Side-chain swaps in a nanobody designed against a bacterial anti-sigma factor antagonist

The target is a bacterial anti-sigma factor antagonist, or possibly one domain of it. The site spans helices and neighbouring loops, where a hydrophobic patch lies between basic side chains and a polar region. The binder is a nanobody (VHH).

Target sequence: MELRTTLNDTEMTIALSGELNTLTSPKLAAEIAAHIERINSLIMDFKECDYVSSAGIRVLLSTFKTLKKKQGNMQLINIGENFKEVLDATGLDAVFGLI

Starting nanobody: QVQLVESGGGMVQPGGSLRLSCAASGFTFNIIEMSWVRRAPGKGPEWVSTISNNGRYKSYADSVKGRFTISRDNAKNTLYLQMNSLKPEDTALYYCTAAAFVLSGDDFGIKDYWGQGTQVTVSS

The two are predicted to dock like this:
């Protein structure tokens, strides 16, 4: 799994390639932790990401809560079919503001 | 209400094979990601393998990759772990786990459910 990070002022975009699972989630968590104090907006781009496991979703939820507490925001874009199925089945699409 | 019941453990010689099963009830099985986690004597839990709700995506710890295969049968509400080329270091209590999303008012998260475990012992 590869991460591509772009910073523009206080907005960070992270593009994911591959699967976000138990093996790969620590890399995402570390990248977010390195920048979280200086940003107020995070865009997660899933265009090249085929699967997000519960381990990945835990990182996303933790990050969402952290940004919300500091009145920032988190957006998920380019959500693939498999991840969308998970979000729809769990009701998390509403949590992340996708519906 | 949620029940996860593992079976298929036992004693086997090094190089042998076992197939673990986990019968699930009390929740909608086909929307839930499932995992196997093991605890060796005197050690904390070690993640073994995870399978997506529809079975299309599977992942394995490096220590078992190529030897273990996770699968599920959503029609039977059953999770499986095929374990081949077993080694003494695979000796552990193997747990079936389910990650369920919990939404309650302003709170949201993931709750983990665990079975009682099935013992796998690999020794000569």
């Amino acid at each position: 799994m590869e991460l591509r990070t772009t910073l523009n002022d206080t907005e960070m975009t992270i593009a994911l390639s591959g699967e976000l699972n138990t093996l790969t989630s620590p890399k995402l968590a570390a990248e977010i932790a390195a920048h979280i104090e200086r940003i107020n907006s995070l865009i997660m781009d899933f265009k090249e990401c085929d699967y997000v496991s519960s381990a990945g979703i835990r990182v996303l939820l933790s990050t969402f809560k952290t940004l919300k507490k500091k009145q920032g925001n988190m957006q998920l874009i380019n959500i693939g079919e498999n991840f969308k199925e998970v979000l729809d089945a769990t009701g998390l699409d509403a949590v992340f503001g996708l519906i | 209400q949620v029940q996860l019941v593992e079976s298929g453990g036992g004693m086997v010689q090094p190089g042998g094979s076992l197939r673990l099963s986990c019968a699930a009830s009390g929740f909608t099985f086909n929307i839930i990601e499932m995992s196997w986690v093991r605890r060796a004597p005197g050690k904390g839990p070690e993640w073994v393998s995870t399978i997506s709700n529809n079975g299309r995506y599977k992942s394995y710890a490096d220590s078992v990759k190529g030897r273990f295969t996770i699968s599920r049968d959503n029609a039977k509400n059953t999770l499986y772990l095929q374990m081949n080329s077993l080694k003494p270091e695979d000796t552990a209590l193997y747990y079936c786990t389910a990650a369920a999303f919990v939404l309650s008012g302003d709170d949201f998260g993931i709750k983990d459910y665990w079975g009682q475990g099935t013992q796998v012992t690999v020794s000569s």

All structures and outcomes here are computed, with each verdict resting on a prediction rather than an assay. Residues are numbered sequentially along each chain, not by an antibody scheme. Each trial is made on, and compared with, the best design so far, called the template.

In trial 1, the CDR3 swap L103→V leaves predicted binding unchanged. Leucine rests against target G91, while valine also reaches L92 and V95. Elsewhere, the salt bridge from binder D107 to target K65 is lost, as is the contact of binder I110 with target I57, so gains and losses may cancel.

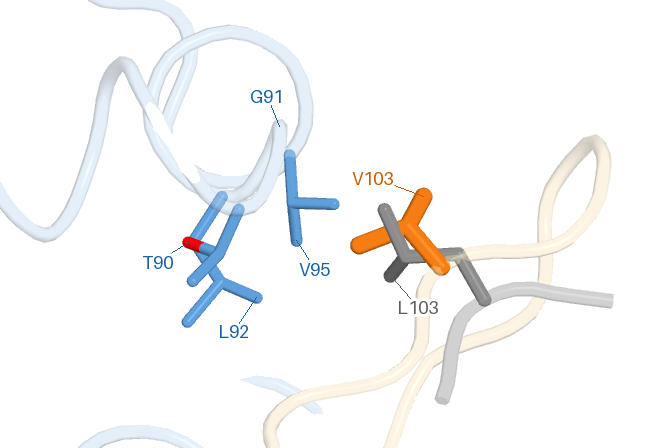
L103→V beside target G91, L92 and V95, with the old side chain in gray, the new in orange and target residues in blue. The close-ups each come from a single predicted structure, whose polar contacts are dashed; the discussion ignores those that don't recur across predictions.

Trial 2 makes F108→A in CDR3, which is predicted to be tolerated. The phenyl ring lies against target L61, F64, K65 and V95, whereas alanine keeps only the V95 contact and the backbone hydrogen bond to K65. Despite its broad footprint, the ring appears to bring little net benefit.

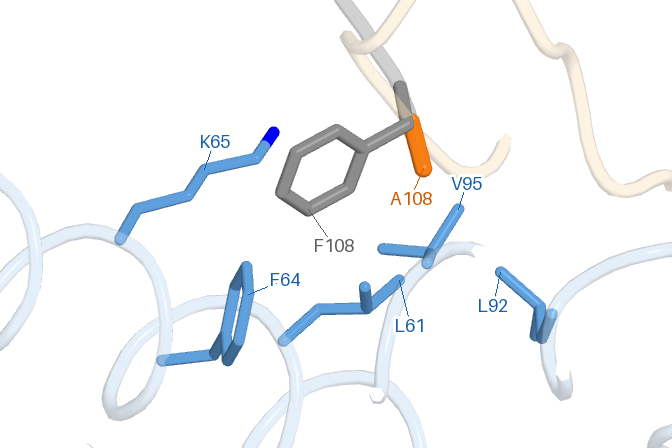
F108→A with target L61, F64, K65 and V95.

Trial 3 pairs F108→A with I110→V, also in CDR3, and ranks about the same. A108 touches target L61 and V95 and retains the backbone bond. Isoleucine at 110 meets target S54, I57 and R58, but the shorter valine meets only R58. Binder F101 picks up target S54, perhaps compensating.

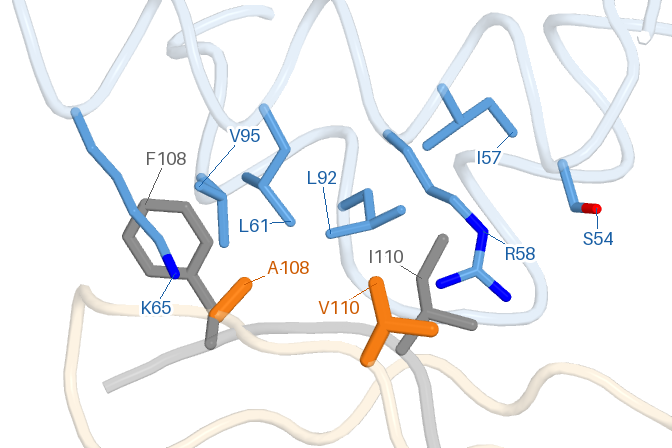
F108→A and I110→V with target S54, I57, R58, L61 and V95.

With I110→S in trial 4, predicted binding is again unchanged. Serine stays against target R58 but gives up S54 and I57, while binder F101 gains contact with target S54 and R58. A large hydrophobic side chain seems unnecessary at 110.

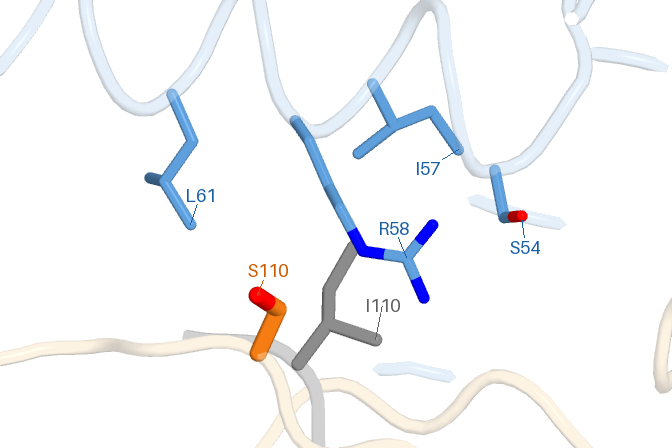
I110→S with target S54, I57 and R58.

Trial 5, D112→P in CDR3, is expected to reduce affinity. Aspartate forms a salt bridge with target R58, and proline makes no lasting contact with the target. Loss of the charge pair is the likely cause, although proline may also constrain the loop. The starting design remains the template.

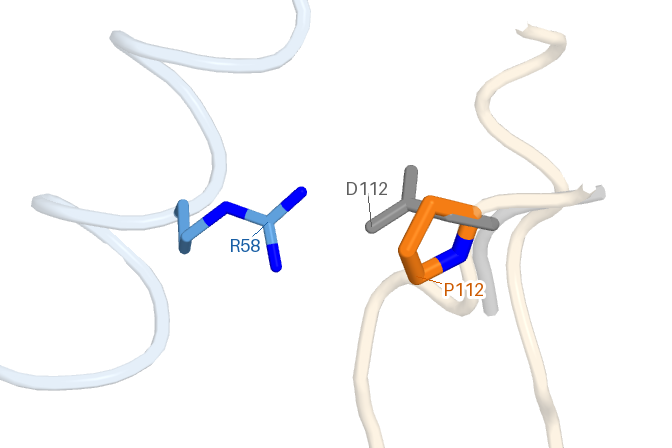
D112→P with target R58.

In trial 6, F101→Y in CDR3 is predicted to stabilize the complex. Both rings sit against target I57, T90 and L92, so the contacts do not explain the gain. Tyrosine preserves the aromatic surface and adds a hydroxyl, which may suit a partly exposed position. This variant becomes the template.

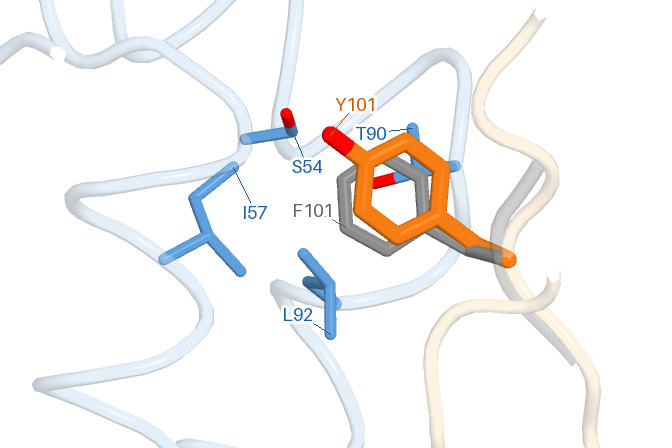
F101→Y with target I57, T90 and L92.

Trial 7 repeats F108→A, now alongside Y101, with no appreciable change in rank. Alanine loses the ring's contacts with target L61 and L92 but keeps V95 and the backbone bond to K65. Binder L103 gains target G91, and binder I110 loses target L61. The ring again looks dispensable, and the template stays as it is.

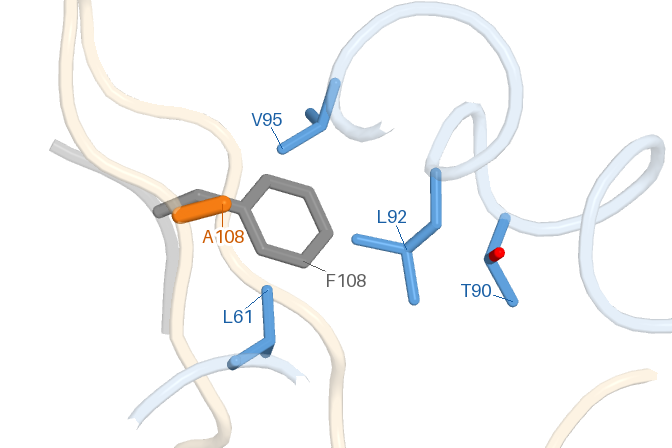
F108→A with target L61, L92 and V95.

Trial 8 combines F108→A and I110→V, and predicted binding is improved. A108 keeps target L61, V95 and the bond to K65, losing L92. V110 gives up target I57 and L61 but stays against R58 and adds a backbone hydrogen bond to it. Binder L103 gains target G91, while binder Y57 loses its hydrogen bond to target N82. Because F108→A alone is neutral on this template, the valine appears to matter, by itself or together with alanine. The same pair is neutral in trial 3, suggesting that the benefit depends on Y101. Both swaps are carried forward.

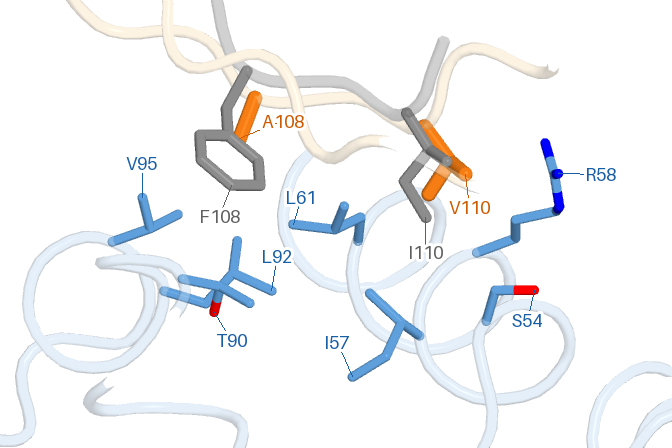
F108→A and I110→V with target I57, R58, L61, L92 and V95.

The CDR3 swap G109→K in trial 9 is expected to enhance affinity. Glycine only grazes target L61, and lysine has similarly marginal contact with L61 and K65. In CDR1, binder I31 comes against target A89. The local contacts offer no clear explanation, though replacing a flexible glycine may steady the loop. K109 joins the template.

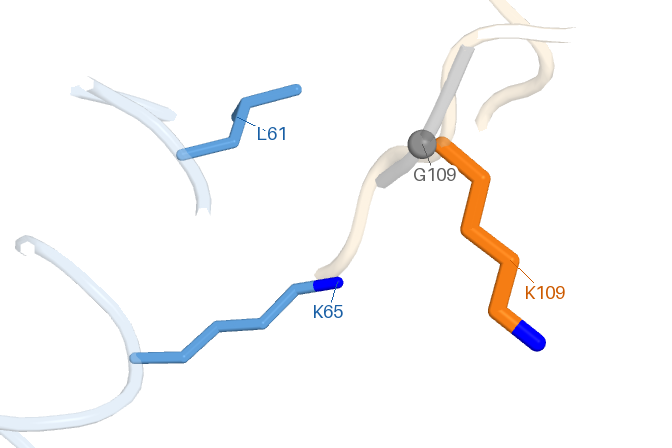
G109→K with target L61 and K65.

Trial 10 introduces T28→I in CDR1 and ranks worse. Neither side chain engages the target consistently, but binder I31 loses target A89, and binder N54 in CDR2 loses its hydrogen bond to target N82. The effect is probably indirect, with a hydrophobic replacement for threonine disturbing the nearby loops.

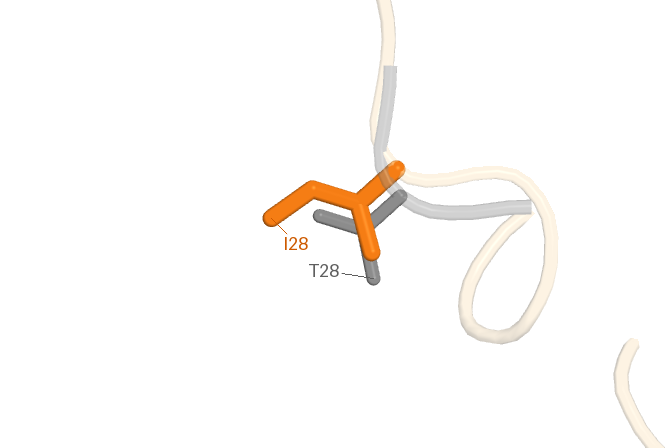
T28→I, with no target residue near enough to be drawn.

In trial 11, V110→R is predicted to destabilize the complex severely. Arginine lies against target R58, as valine does, but brings a positive charge close to another. Binder Y101 gains hydrogen bonds to the target backbone at S54 and R58 and trades target T90 for L61, while binder A108 loses target V95. Repulsion, added bulk or both could outweigh the new bonds.

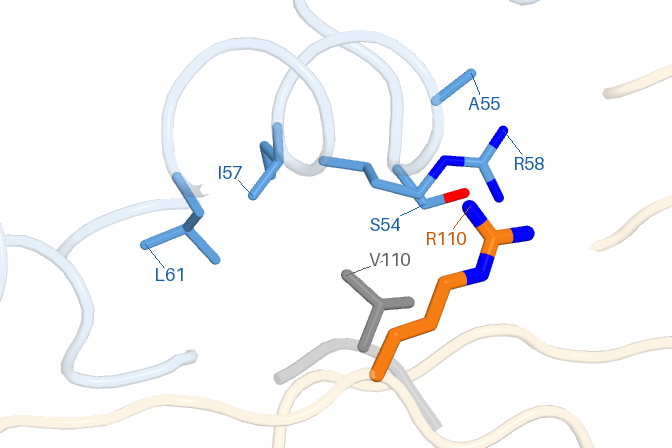
V110→R with target S54, R58 and L61.

Predicted binding is also greatly reduced by V110→L in trial 12. Leucine keeps target R58 and reaches S54, while binder Y101 loses its contact with that serine and binder N54 loses its bond to target N82. Leucine is uncharged, so repulsion cannot be the only hazard here. Its greater length and different branching may crowd Y101.

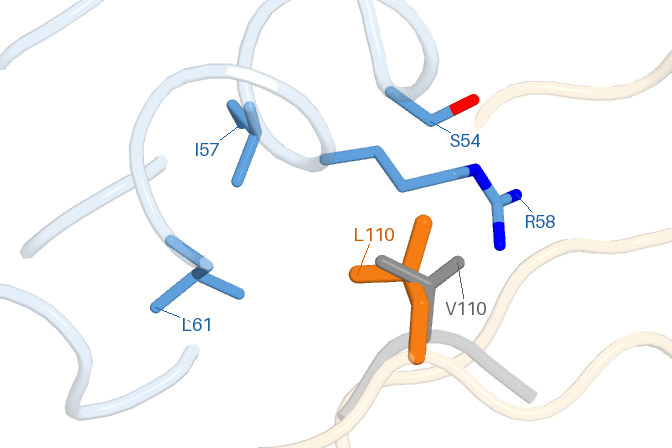
V110→L with target S54 and R58.

Trial 13, the reversion Y101→F, ranks far worse. Phenylalanine retains target S54, I57 and L92 but not T90. In CDR2, binder Y57 shifts from target E19 to D50, and binder N54 loses its bond to target N82. The result agrees with trial 6 in favoring the hydroxyl, which may help position the ring, although it shows no hydrogen bond to the target in the template.

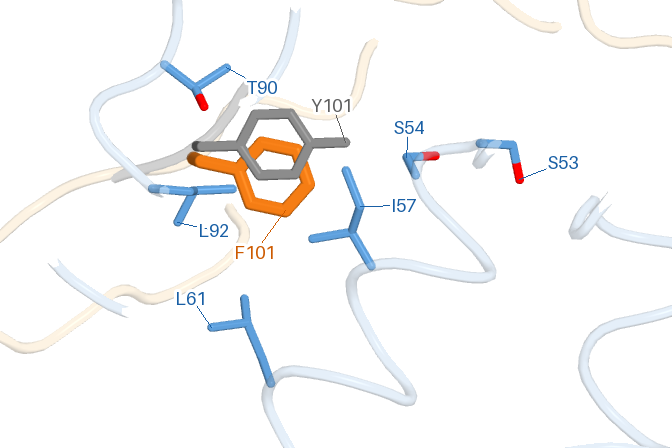
Y101→F with target S54, I57, T90 and L92.

Trial 14 makes E33→R in CDR1, a swap predicted to be highly damaging. Glutamate nestles against target S53 and S54 and hydrogen-bonds to Y51 and to S54, including its backbone. With arginine, the nanobody cannot be placed reliably on the target. A longer, positive hydrogen-bond donor probably cannot replace a carboxylate acceptor in this polar region.

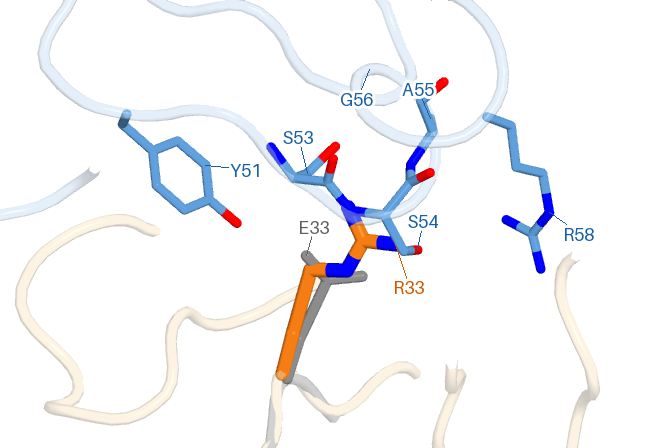
E33→R, laid onto the template's pose, with target Y51, S53 and S54.

V110→Y, in trial 15, is expected to reduce affinity sharply. Like valine, tyrosine contacts only target R58. Binder Y101 loses target S54, binder N54 loses its bond to target N82, and binder Y57 gains contact with target D50. The losses match those seen with leucine, supporting the inference that room at 110 is limited.

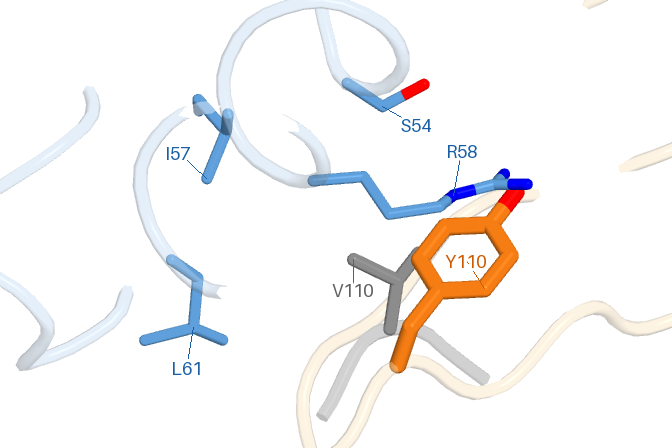
V110→Y with target S54, I57 and R58.

Trial 16 combines L103→V with A108→F and ranks far worse. V103 loses target G91 and finds no stable partner. F108 keeps alanine's contacts and adds target L92, but the salt bridge between binder D106 and target K68 disappears. Neither swap is tested alone on this template, so the loss cannot be assigned to either. Exchanges between these same residues are neutral individually in trials 1 and 2, suggesting that the pairing or the altered loop matters.

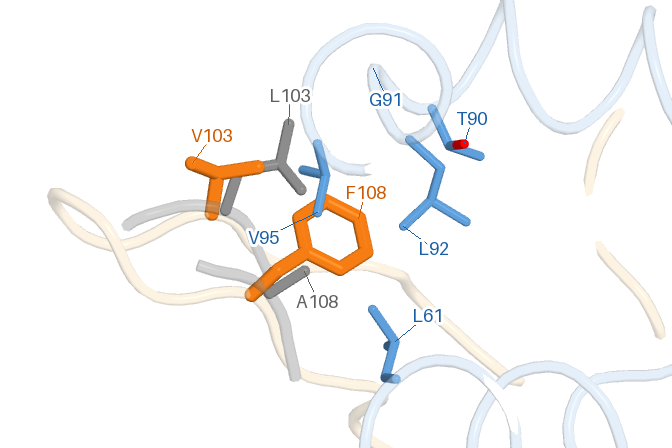
L103→V and A108→F with target L61, G91, L92 and V95.

The best design overall is the template from trial 9, carrying F101→Y, F108→A, G109→K and I110→V, all in CDR3. It ranks far better than the starting nanobody, and its interface is predicted with confidence.

Final nanobody: QVQLVESGGGMVQPGGSLRLSCAASGFTFNIIEMSWVRRAPGKGPEWVSTISNNGRYKSYADSVKGRFTISRDNAKNTLYLQMNSLKPEDTALYYCTAAAYVLSGDDAKVKDYWGQGTQVTVSS

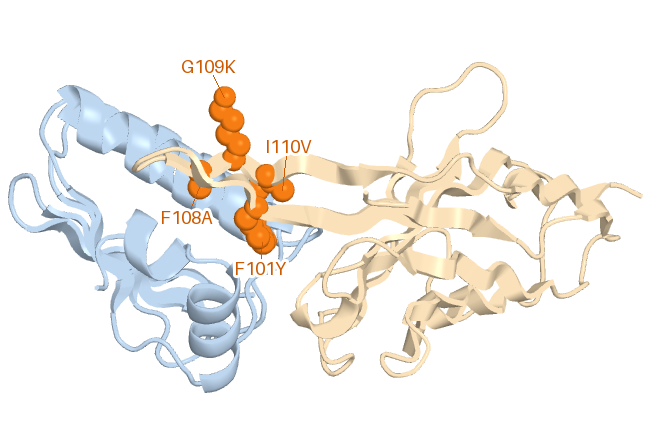
The whole final complex, with the target in pale blue, the binder in pale orange and side chains that differ from the start as orange spheres.

Against this target, the predictions favor a binder with glutamate at 33 to hydrogen-bond with target Y51 and S54, tyrosine at 101 to cover target S54, I57, T90 and L92, and aspartate at 112 to pair with target R58. Other modelled contacts are not tested by direct swaps: binder D106 and D107 pair with target K68 and K65, framework W47 lies against target T22 and L23, and CDR2 meets target E19, Y51 and N82. Alongside Y101, the preferred CDR3 combines a small alanine at 108, lysine in place of glycine at 109 and a compact valine at 110.

The predictions argue against arginine at binder position 33, proline at 112, isoleucine at 28, removal of the Y101 hydroxyl, and V103 together with F108 in the final loop. At 110, beside target R58, they strongly disfavor leucine, tyrosine and arginine, even where the larger side chain adds contact.